The surface this binder covers is built from two helical stretches of the target, one near each end of its chain. Together they form a face studded with lysines, so it is strongly positive, with leucines and an isoleucine lying between the charges and a few polar side chains at the edges. The target is a DUF86 domain-containing protein from the Parcubacteria group, and the binder is a nanobody, a single antibody domain that reaches out with three loops, CDR1, CDR2 and CDR3.

Every structure and every verdict below comes from computation; nothing here has been tested at the bench.

Target sequence: MSFEKLFVLKKLNQLQDYIDELKDLLDKNSNKAILSNSGKMHIAERLLQLISDIMVDINQHFIKELNLKMVEDFQSTFYTLGDNNILQKKFAIKIAPVVGIRNRLVHRYEELDKKIFVEKLRDNYKDFYKYIKLINKYIKK

Starting nanobody sequence: QVQLVESGGGLVQPGRSLRLSCAASGYIDRDFYTAWYRQAPGKQRELVASINYEGSGDYADSVKGRFTISRDNGKNTVYLQMNSLKPEDTAVYYCNVVGTSYWGQGTQVTVSS

This is the structural model for those sequences.
Amino acid sequence: MSFEKLFVLKKLNQLQDYIDELKDLLDKNSNKAILSNSGKMHIAERLLQLISDIMVDINQHFIKELNLKMVEDFQSTFYTLGDNNILQKKFAIKIAPVVGIRNRLVHRYEELDKKIFVEKLRDNYKDFYKYIKLINKYIKK
Amino acid sequence: QVQLVESGGGLVQPGRSLRLSCAASGYIDRDFYTAWYRQAPGKQRELVASINYEGSGDYADSVKGRFTISRDNGKNTVYLQMNSLKPEDTAVYYCNVVGTSYWGQGTQVTVSS
Repeated sequence: MSFEKLFVLKKLNQLQDYIDELKDLLDKNSNKAILSNSGKMHIAERLLQLISDIMVDINQHFIKELNLKMVEDFQSTFYTLGDNNILQKKFAIKIAPVVGIRNRLVHRYEELDKKIFVEKLRDNYKDFYKYIKLINKYIKK
Repeated sequence: QVQLVESGGGLVQPGRSLRLSCAASGYIDRDFYTAWYRQAPGKQRELVASINYEGSGDYADSVKGRFTISRDNGKNTVYLQMNSLKPEDTAVYYCNVVGTSYWGQGTQVTVSS
């Protein structure tokens, strides 16, 4: 099982790097500044997509490695981890909606409410650090 | 906040050994792994070995059987014993608490005849 742990640890470092970039953007800019600057807005959008995709990659890795029930959508991967105590159940429910935002960025960008996107990102990005902590806690055994 | 300080690097001939140390100043969450990474010039940083608080280690295939990661929790220090060194092990070695921004500044290991 040692190879699978190193895969997850590498993904956690990639995830942490992107979360740090997002935090730096949010610390240095008001929501208004981000919303009024297309470059900053695109950076925020890209970072959310990368963060969400890495978390889903990690979720899918556990589902495959642990032979858990396969699911057809990315959001349900979080629920599966919650049901199997890899994530706390309440936390899995709280963070899973990030996939809905990610899907809008990728498939239905014209429907994205940018003001709500930036507000929710600022209010909730610390949950991404909590995801890292919970995954570390699980794999250390 | 945590500072990590690597030491023990140097210039050695192929086949020789070095022991790296990563001393932490401050509290590290026991749920987190500490890892050694290395970066050769022009290459991406790669994970070499990792260890949990309880002392269980994992290794990249390129170093299995030659490198041993260990820790002394009383000294807040993680070690990398590097045996049978090869020229391809030449790199700057960094320690990191995985999933955090806590990185050391690195220690150079050069393996050359």

Residues are numbered sequentially along each chain, not by an antibody scheme. In the starting model, the binder's CDR1 sits over the target's C-terminal helix: Asp29 and Asp31 form salt bridges with lysines there, Phe32 lies against Lys133 and Asn136, and Tyr33 reaches Leu9, Ile139 and Lys140. In CDR2, Asn52 and Glu54 hold Lys140 while Asp58 sits by Ser2, Lys5 and Leu6. CDR3 and the framework residues Tyr37 and Leu47 cover the N-terminal helix around Leu9 and Asn13. Each round below changes the best design so far, the running best.

## Round 1: Asp31 to Glu, Thr100 to Ser

Two mutations arrive together. In CDR1, the binder's Asp31 makes salt bridges with the target's Lys133 and Lys140 and rests on Lys137. In CDR3, Thr100 only brushes the target's Gln16. Asp31 to Glu keeps the charge but lengthens the side chain; Thr100 to Ser trims a methyl group.

According to the prediction, the pair makes the binder worse at holding the target, so the starting design remains the running best. The model gives no reliable placement for either new residue, so there are no new contacts to read. The extra length at position 31 may disturb a well-fitted charge pairing, but the two mutations can't be separated here.

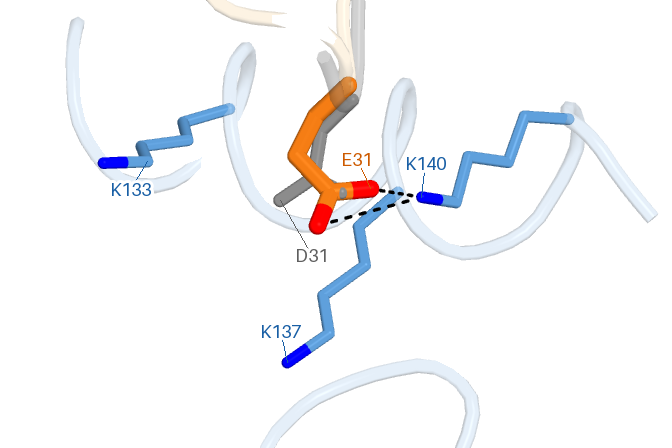
Asp31 to Glu in the binder, old side chain in gray and new one in orange, with the target's Lys133, Lys137 and Lys140 in blue. Only one of the repeated predictions is pictured each time, with dashes for its possible hydrogen bonds; some don't hold up in repeat predictions, and the text doesn't count them.

## Round 2: Phe32 to Glu, Tyr33 to His

Both mutations are in CDR1. The binder's Phe32 lies against the target's Lys133 and Asn136. Its neighbor Tyr33 packs against Leu9, Ile139 and Lys140, and its side chain hydrogen-bonds to the backbone of Ile139.

Relative to the running best, the pair is predicted to bind better, and this design becomes the new running best. Glu32 now only grazes Asn136. His33 keeps the old packing partners, adds Lys5, and hydrogen-bonds to Lys5 as well. There is a cost: Asp31 loses its salt bridge with Lys133, and Asp58 no longer packs on Lys5. A negative charge plausibly suits this lysine-rich surface better than a greasy ring does, though this round can't say which mutation matters more.

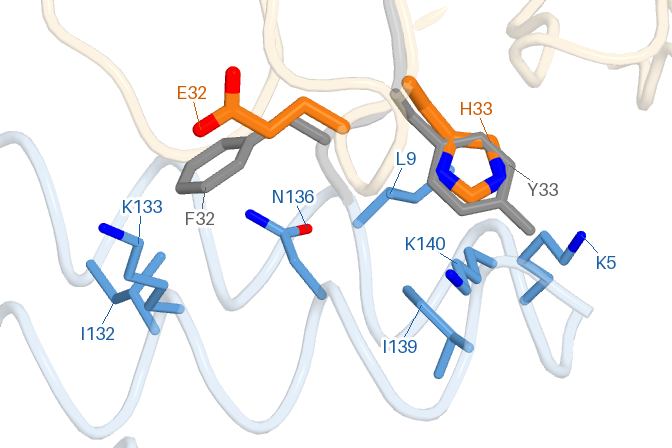
Phe32 to Glu and Tyr33 to His in the binder, near the target's Lys5, Leu9, Ile132, Lys133, Asn136, Ile139 and Lys140.

## Round 3: Asn52 to Tyr

Asn52 sits in the binder's CDR2, where its side chain hydrogen-bonds to the backbone of the target's Lys140. Tyr is much larger and aromatic.

The mutation is predicted to be strongly unfavorable for binding, and the running best stands. The model can't place the altered binder with any certainty, so its contacts are unknown. The likeliest reason is size: a bulky ring where a compact amide used to fit.

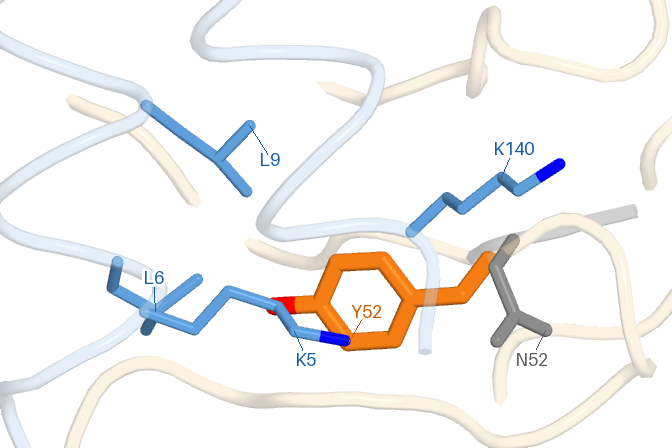
Asn52 to Tyr in the binder, laid onto the earlier design's pose, near the target's Lys5, Leu6, Leu9 and Lys140.

## Round 4: Ser50 to Leu

Ser50, in the binder's CDR2, lightly touches the target's Leu6 and Leu9. Leu is greasier, like those neighbors, and also larger.

A CDR2 swap, Ser50 to Leu in the binder, is predicted to weaken binding to the target by a wide margin. The running best is kept. No trustworthy arrangement emerges for Leu50, so what it would touch is an open question. Matching greasy with greasy evidently isn't enough in the model; the added bulk may be the problem.

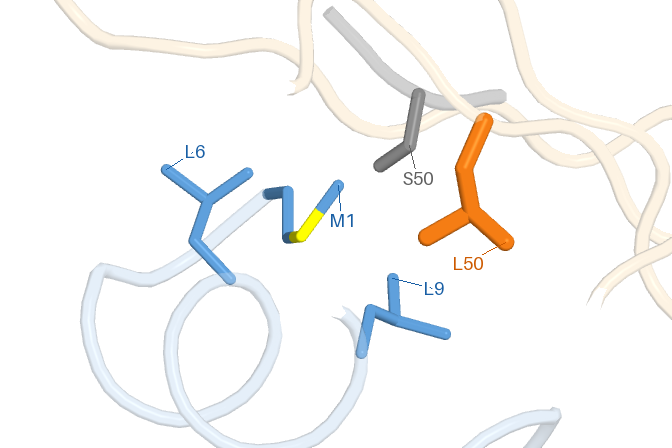
Ser50 to Leu in the binder, near the target's Met1, Leu6 and Leu9.

## Round 5: Thr100 to His

The binder's Thr100, in CDR3, makes only slight contact with the target's Gln16. His replaces a small side chain with a polar ring.

If the binder takes on Thr100 to His, its engagement with the target is expected to be badly impaired, so the running best doesn't change. The prediction leaves His100 without a dependable position. A ring may simply be too large for this spot, even though the residue it replaces contributes little contact.

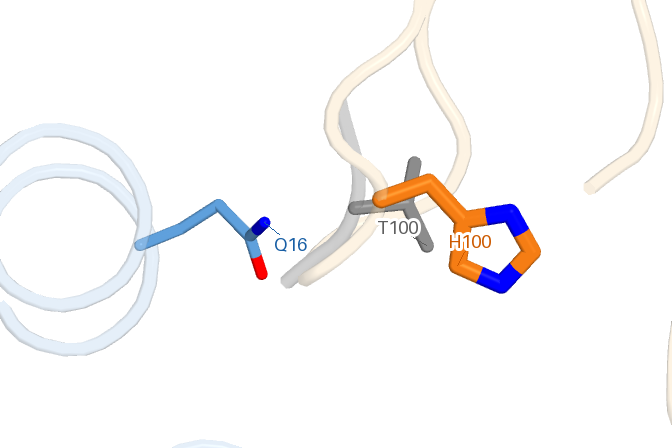
Thr100 to His in the binder, near the target's Gln16.

## Round 6: Tyr59 to Pro

Tyr59 follows Asp58 in the binder's CDR2 and skims the target's Leu6. Pro removes the aromatic ring and stiffens the backbone.

When Tyr59 to Pro is applied, contact with the target is expected to weaken severely, and the running best carries on unaltered. The modelled interface is too uncertain to show what Pro59 meets. Losing the ring, gaining a rigid backbone, or both could account for the result.

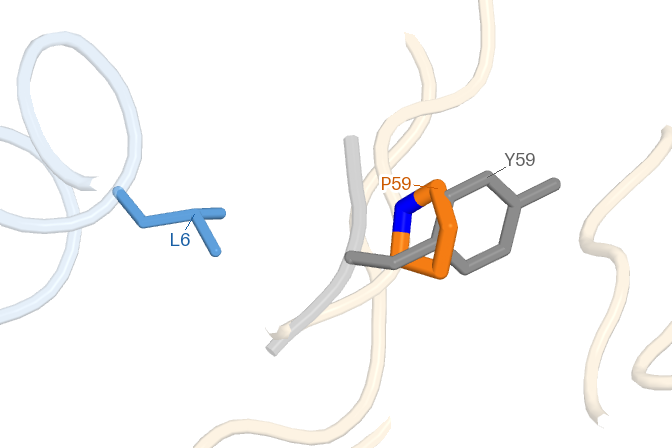
Tyr59 to Pro in the binder, laid onto the earlier design's pose, near the target's Leu6.

## Round 7: Tyr59 to Phe

The same binder residue, Tyr59, still skims the target's Leu6. Phe keeps the ring and drops only the hydroxyl group.

According to the prediction, Tyr59 to Phe makes the binder better at holding the target, and it is carried forward in the new running best. Phe59 touches Leu6 just as lightly as Tyr59 did, so the contacts don't explain the gain. A less polar ring beside a leucine is one plausible contributor.

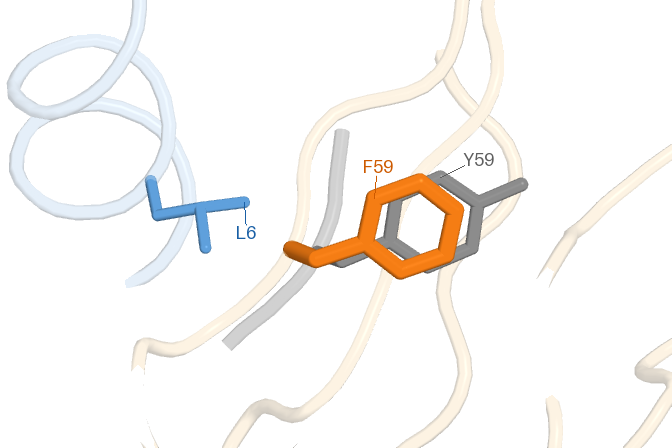
Tyr59 to Phe in the binder, near the target's Leu6.

## Round 8: Asp58 to Phe

Next door, the binder's Asp58 packs against the target's Lys5 and Leu6. Phe gives up the negative charge for a large greasy ring.

Relative to the running best, Asp58 to Phe is predicted to bind much worse, and the design goes back to Asp58. The model finds no convincing placement for Phe58. Losing a negative charge beside Lys5 is a reasonable explanation, with the larger side chain perhaps adding to it.

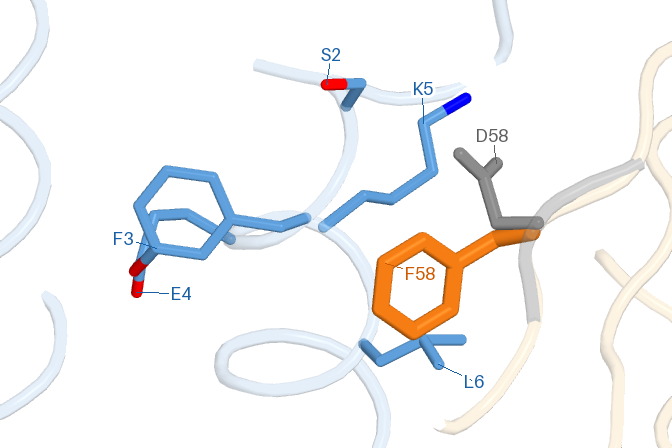
Asp58 to Phe in the binder, laid onto the earlier design's pose, near the target's Ser2, Phe3, Glu4, Lys5 and Leu6.

## Round 9: Ser101 to Gly

Ser101, in the binder's CDR3, lightly touches the target's Gln16 and Asp20. Gly has no side chain beyond a hydrogen.

The mutation is predicted to be favorable for binding, and the design with Gly101 becomes the running best. Yet the contacts shrink: Gly101 grazes only Gln16, and the framework's Tyr37 no longer packs on Asn13. Nothing in the listed contacts explains the improvement.

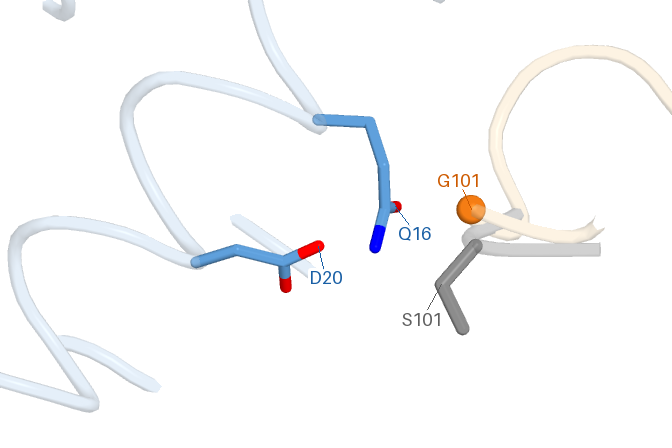
Ser101 to Gly in the binder, near the target's Gln16 and Asp20.

## Round 10: Asn52 to Tyr

This mutation returns, now on the updated running best. The binder's Asn52 still hydrogen-bonds through its side chain to the backbone of the target's Lys140.

A second look at CDR2, Asn52 to Tyr in the binder, is again predicted to weaken binding to the target greatly, so Asn52 stays. This time the model does show contacts. Tyr52 packs on Lys140 but loses the hydrogen bond to its backbone. Asp31 stops packing on Lys140, and His33 trades its hydrogen bond to Lys5 for one to Asn136. Val98 gains packing on Leu12 and a backbone hydrogen bond to Asn136. The new contacts evidently don't make up for the change, perhaps because the large ring disturbs its surroundings.

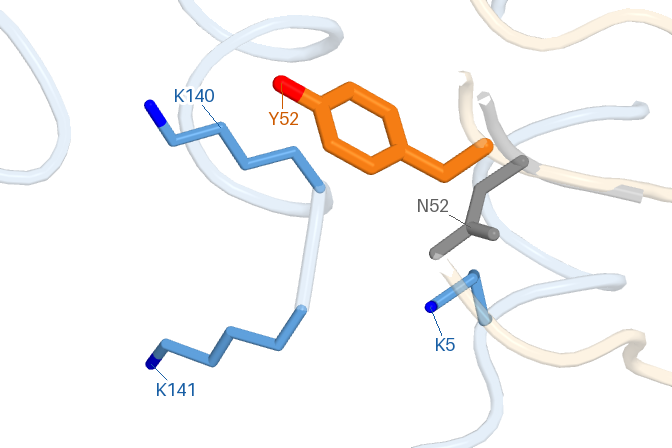
Asn52 to Tyr in the binder, near the target's Lys5, Lys140 and Lys141.

## Round 11: Glu32 to Ser

Glu32, in the binder's CDR1, grazes the target's Asn136. Ser is smaller and uncharged.

If the binder takes on Glu32 to Ser, its engagement with the target is expected to be impaired, and Glu32 is retained. Ser32 has no lasting contact with the target. His33 also loses both its packing on Lys5 and its hydrogen bond there, while His33 and Val98 each pick up a hydrogen bond to Asn136. The loss of negative charge near so many lysines is a likely reason.

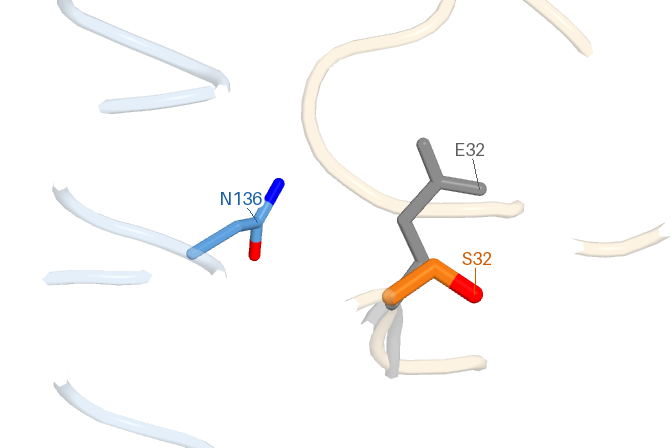
Glu32 to Ser in the binder, near the target's Asn136.

## Round 12: Arg30 to Asn, His33 to Tyr

Two CDR1 mutations come together. The binder's Arg30 has no lasting contact with the target. His33 hydrogen-bonds to the target's Lys5 and packs on Lys5, Leu9, Ile139 and Lys140.

When Arg30 to Asn and His33 to Tyr are applied, contact with the target is expected to weaken, so neither is adopted. Asn30 grazes Lys140. Tyr33 keeps a hydrogen bond to Lys5 and adds one to the backbone of Ile139, but no longer packs on Lys5. Val98 also gains a backbone hydrogen bond to Asn136. More hydrogen bonds, then, don't mean a better prediction; the lost packing on Lys5 may matter, though the pair leaves the cause unsettled.

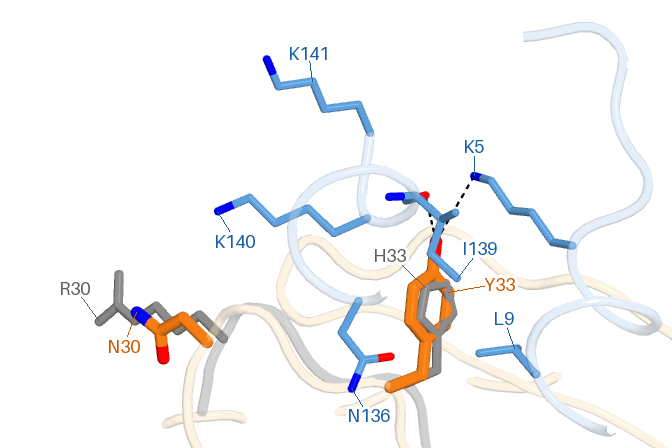
Arg30 to Asn and His33 to Tyr in the binder, near the target's Lys5, Leu9, Asn136, Ile139, Lys140 and Lys141.

## Round 13: Asn52 to Trp

The binder's Asn52 is again the site, with its side-chain hydrogen bond to the backbone of the target's Lys140. Trp is the largest of the natural side chains.

According to the prediction, Asn52 to Trp makes the binder far worse at holding the target, and the running best holds its place. The model can't commit to a position for Trp52. As with Tyr, excess bulk is the simplest inference.

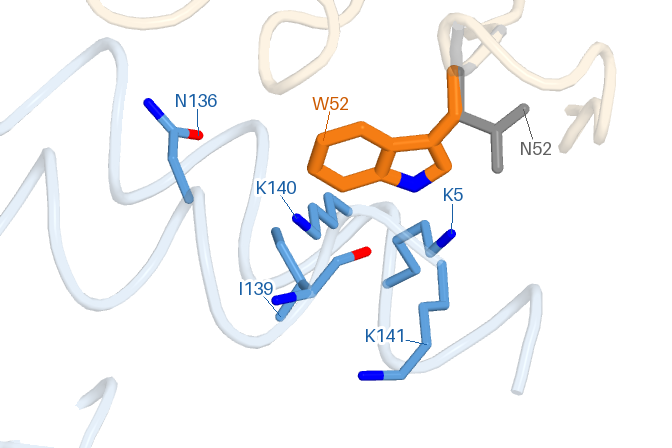
Asn52 to Trp in the binder, laid onto the earlier design's pose, near the target's Lys5, Asn136, Ile139, Lys140 and Lys141.

## Round 14: Arg30 to Asp, Asp31 to Gly

This pair shifts a negative charge one place along CDR1. The binder's Arg30 has no lasting contact, while Asp31 forms a salt bridge with the target's Lys140 and packs on Lys137 and Lys140.

Relative to the running best, the pair is predicted to bind much worse, and both original residues remain. Asp30 merely grazes Lys140, and Gly31 lightly touches Asn136, Lys137 and Lys140. Val98 gains a backbone hydrogen bond to Asn136. The missing salt bridge is the probable reason: in the model, a negative charge at position 30 doesn't stand in for one at position 31.

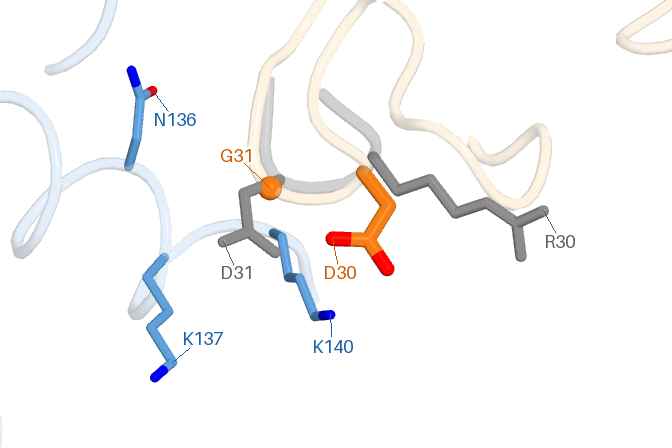
Arg30 to Asp and Asp31 to Gly in the binder, near the target's Asn136, Lys137 and Lys140.

## Round 15: Thr100 to Asn

The binder's Thr100 still just brushes the target's Gln16. Asn is polar and only modestly larger.

The mutation is predicted to be roughly neutral for binding, and the running best keeps Thr100. Asn100 brushes Gln16 in the same way, and Val98 gains a backbone hydrogen bond to Asn136 with no clear benefit. A compact polar side chain seems to be tolerated here.

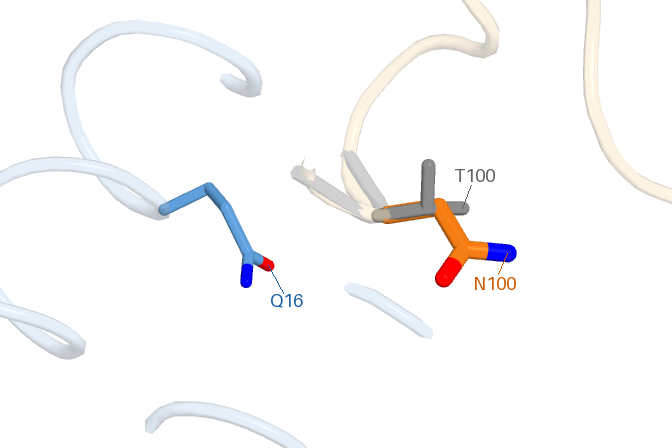
Thr100 to Asn in the binder, near the target's Gln16.

## Round 16: His33 to Tyr

Here the CDR1 mutation stands alone. The binder's His33 hydrogen-bonds to the target's Lys5 and packs on Lys5, Leu9, Ile139 and Lys140.

A single CDR1 change, His33 to Tyr in the binder, is predicted to weaken binding to the target, so His33 stays. Tyr33 packs on Leu9, Ile139 and Lys140 and hydrogen-bonds to the backbone of Ile139, but both contacts with Lys5 are gone. Asn52 loses its hydrogen bond to the backbone of Lys140, while Val98 gains a backbone one to Asn136. His33 probably earns its place through its link to Lys5.

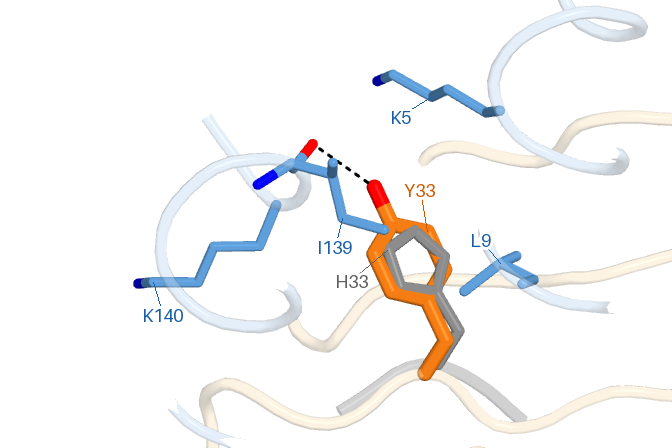
His33 to Tyr in the binder, near the target's Lys5, Leu9, Ile139 and Lys140.

## The design that comes out ahead

The overall best is the design from round 9, which carries Phe32 to Glu, Tyr33 to His, Tyr59 to Phe and Ser101 to Gly. It is predicted to bind far better than the starting nanobody, with a confidently modelled interface.

Final nanobody sequence: QVQLVESGGGLVQPGRSLRLSCAASGYIDRDEHTAWYRQAPGKQRELVASINYEGSGDFADSVKGRFTISRDNGKNTVYLQMNSLKPEDTAVYYCNVVGTGYWGQGTQVTVSS

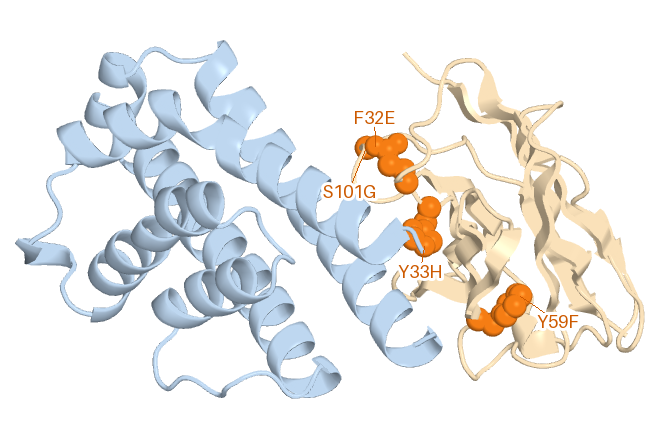
The whole final complex, target in pale blue and binder in pale orange, with the side chains that differ from the start shown as orange spheres.

## What this target wants from a binder

The predictions favor negative charge placed precisely against the lysines. Asp31 looks central, with its salt bridge to the target's Lys140: moving the charge to position 30 goes with a large predicted loss, and lengthening it to Glu also scores worse, though each came with a second mutation. Asp58 is best left acidic beside Lys5 and Leu6, at least in preference to Phe. At position 32, Glu is favored over Ser; its advantage over Phe was seen only alongside the change at 33.

Position 33 wants a side chain that engages Lys5 while still covering Leu9, Ile139 and Lys140. His does this, and Tyr on its own is predicted to be worse. Position 52 wants a compact side chain like Asn, which can reach the backbone of Lys140; Tyr and Trp are both predicted to fare very badly. Position 50 appears to want something small, since Leu is strongly disfavored despite its greasy neighbors.

At the edges, position 59 favors an aromatic ring, with Phe ahead of Tyr and Pro far behind. In the predictions, position 100 accepts Thr or Asn but not His, and position 101 favors Gly over Ser for reasons the contacts don't reveal. Tyr37, Leu47, Asn96, Val98 and Gly99 cover the N-terminal helix in the final model, but none was mutated, so their importance is inferred from contacts alone.

The main things to avoid, as the predictions have it, are large side chains at CDR2 positions 50 and 52 and the loss of acidic residues that face lysines. Counting hydrogen bonds is also a poor guide: the one from Val98's backbone to Asn136 reappeared in several variants, and none of them was predicted to beat the running best.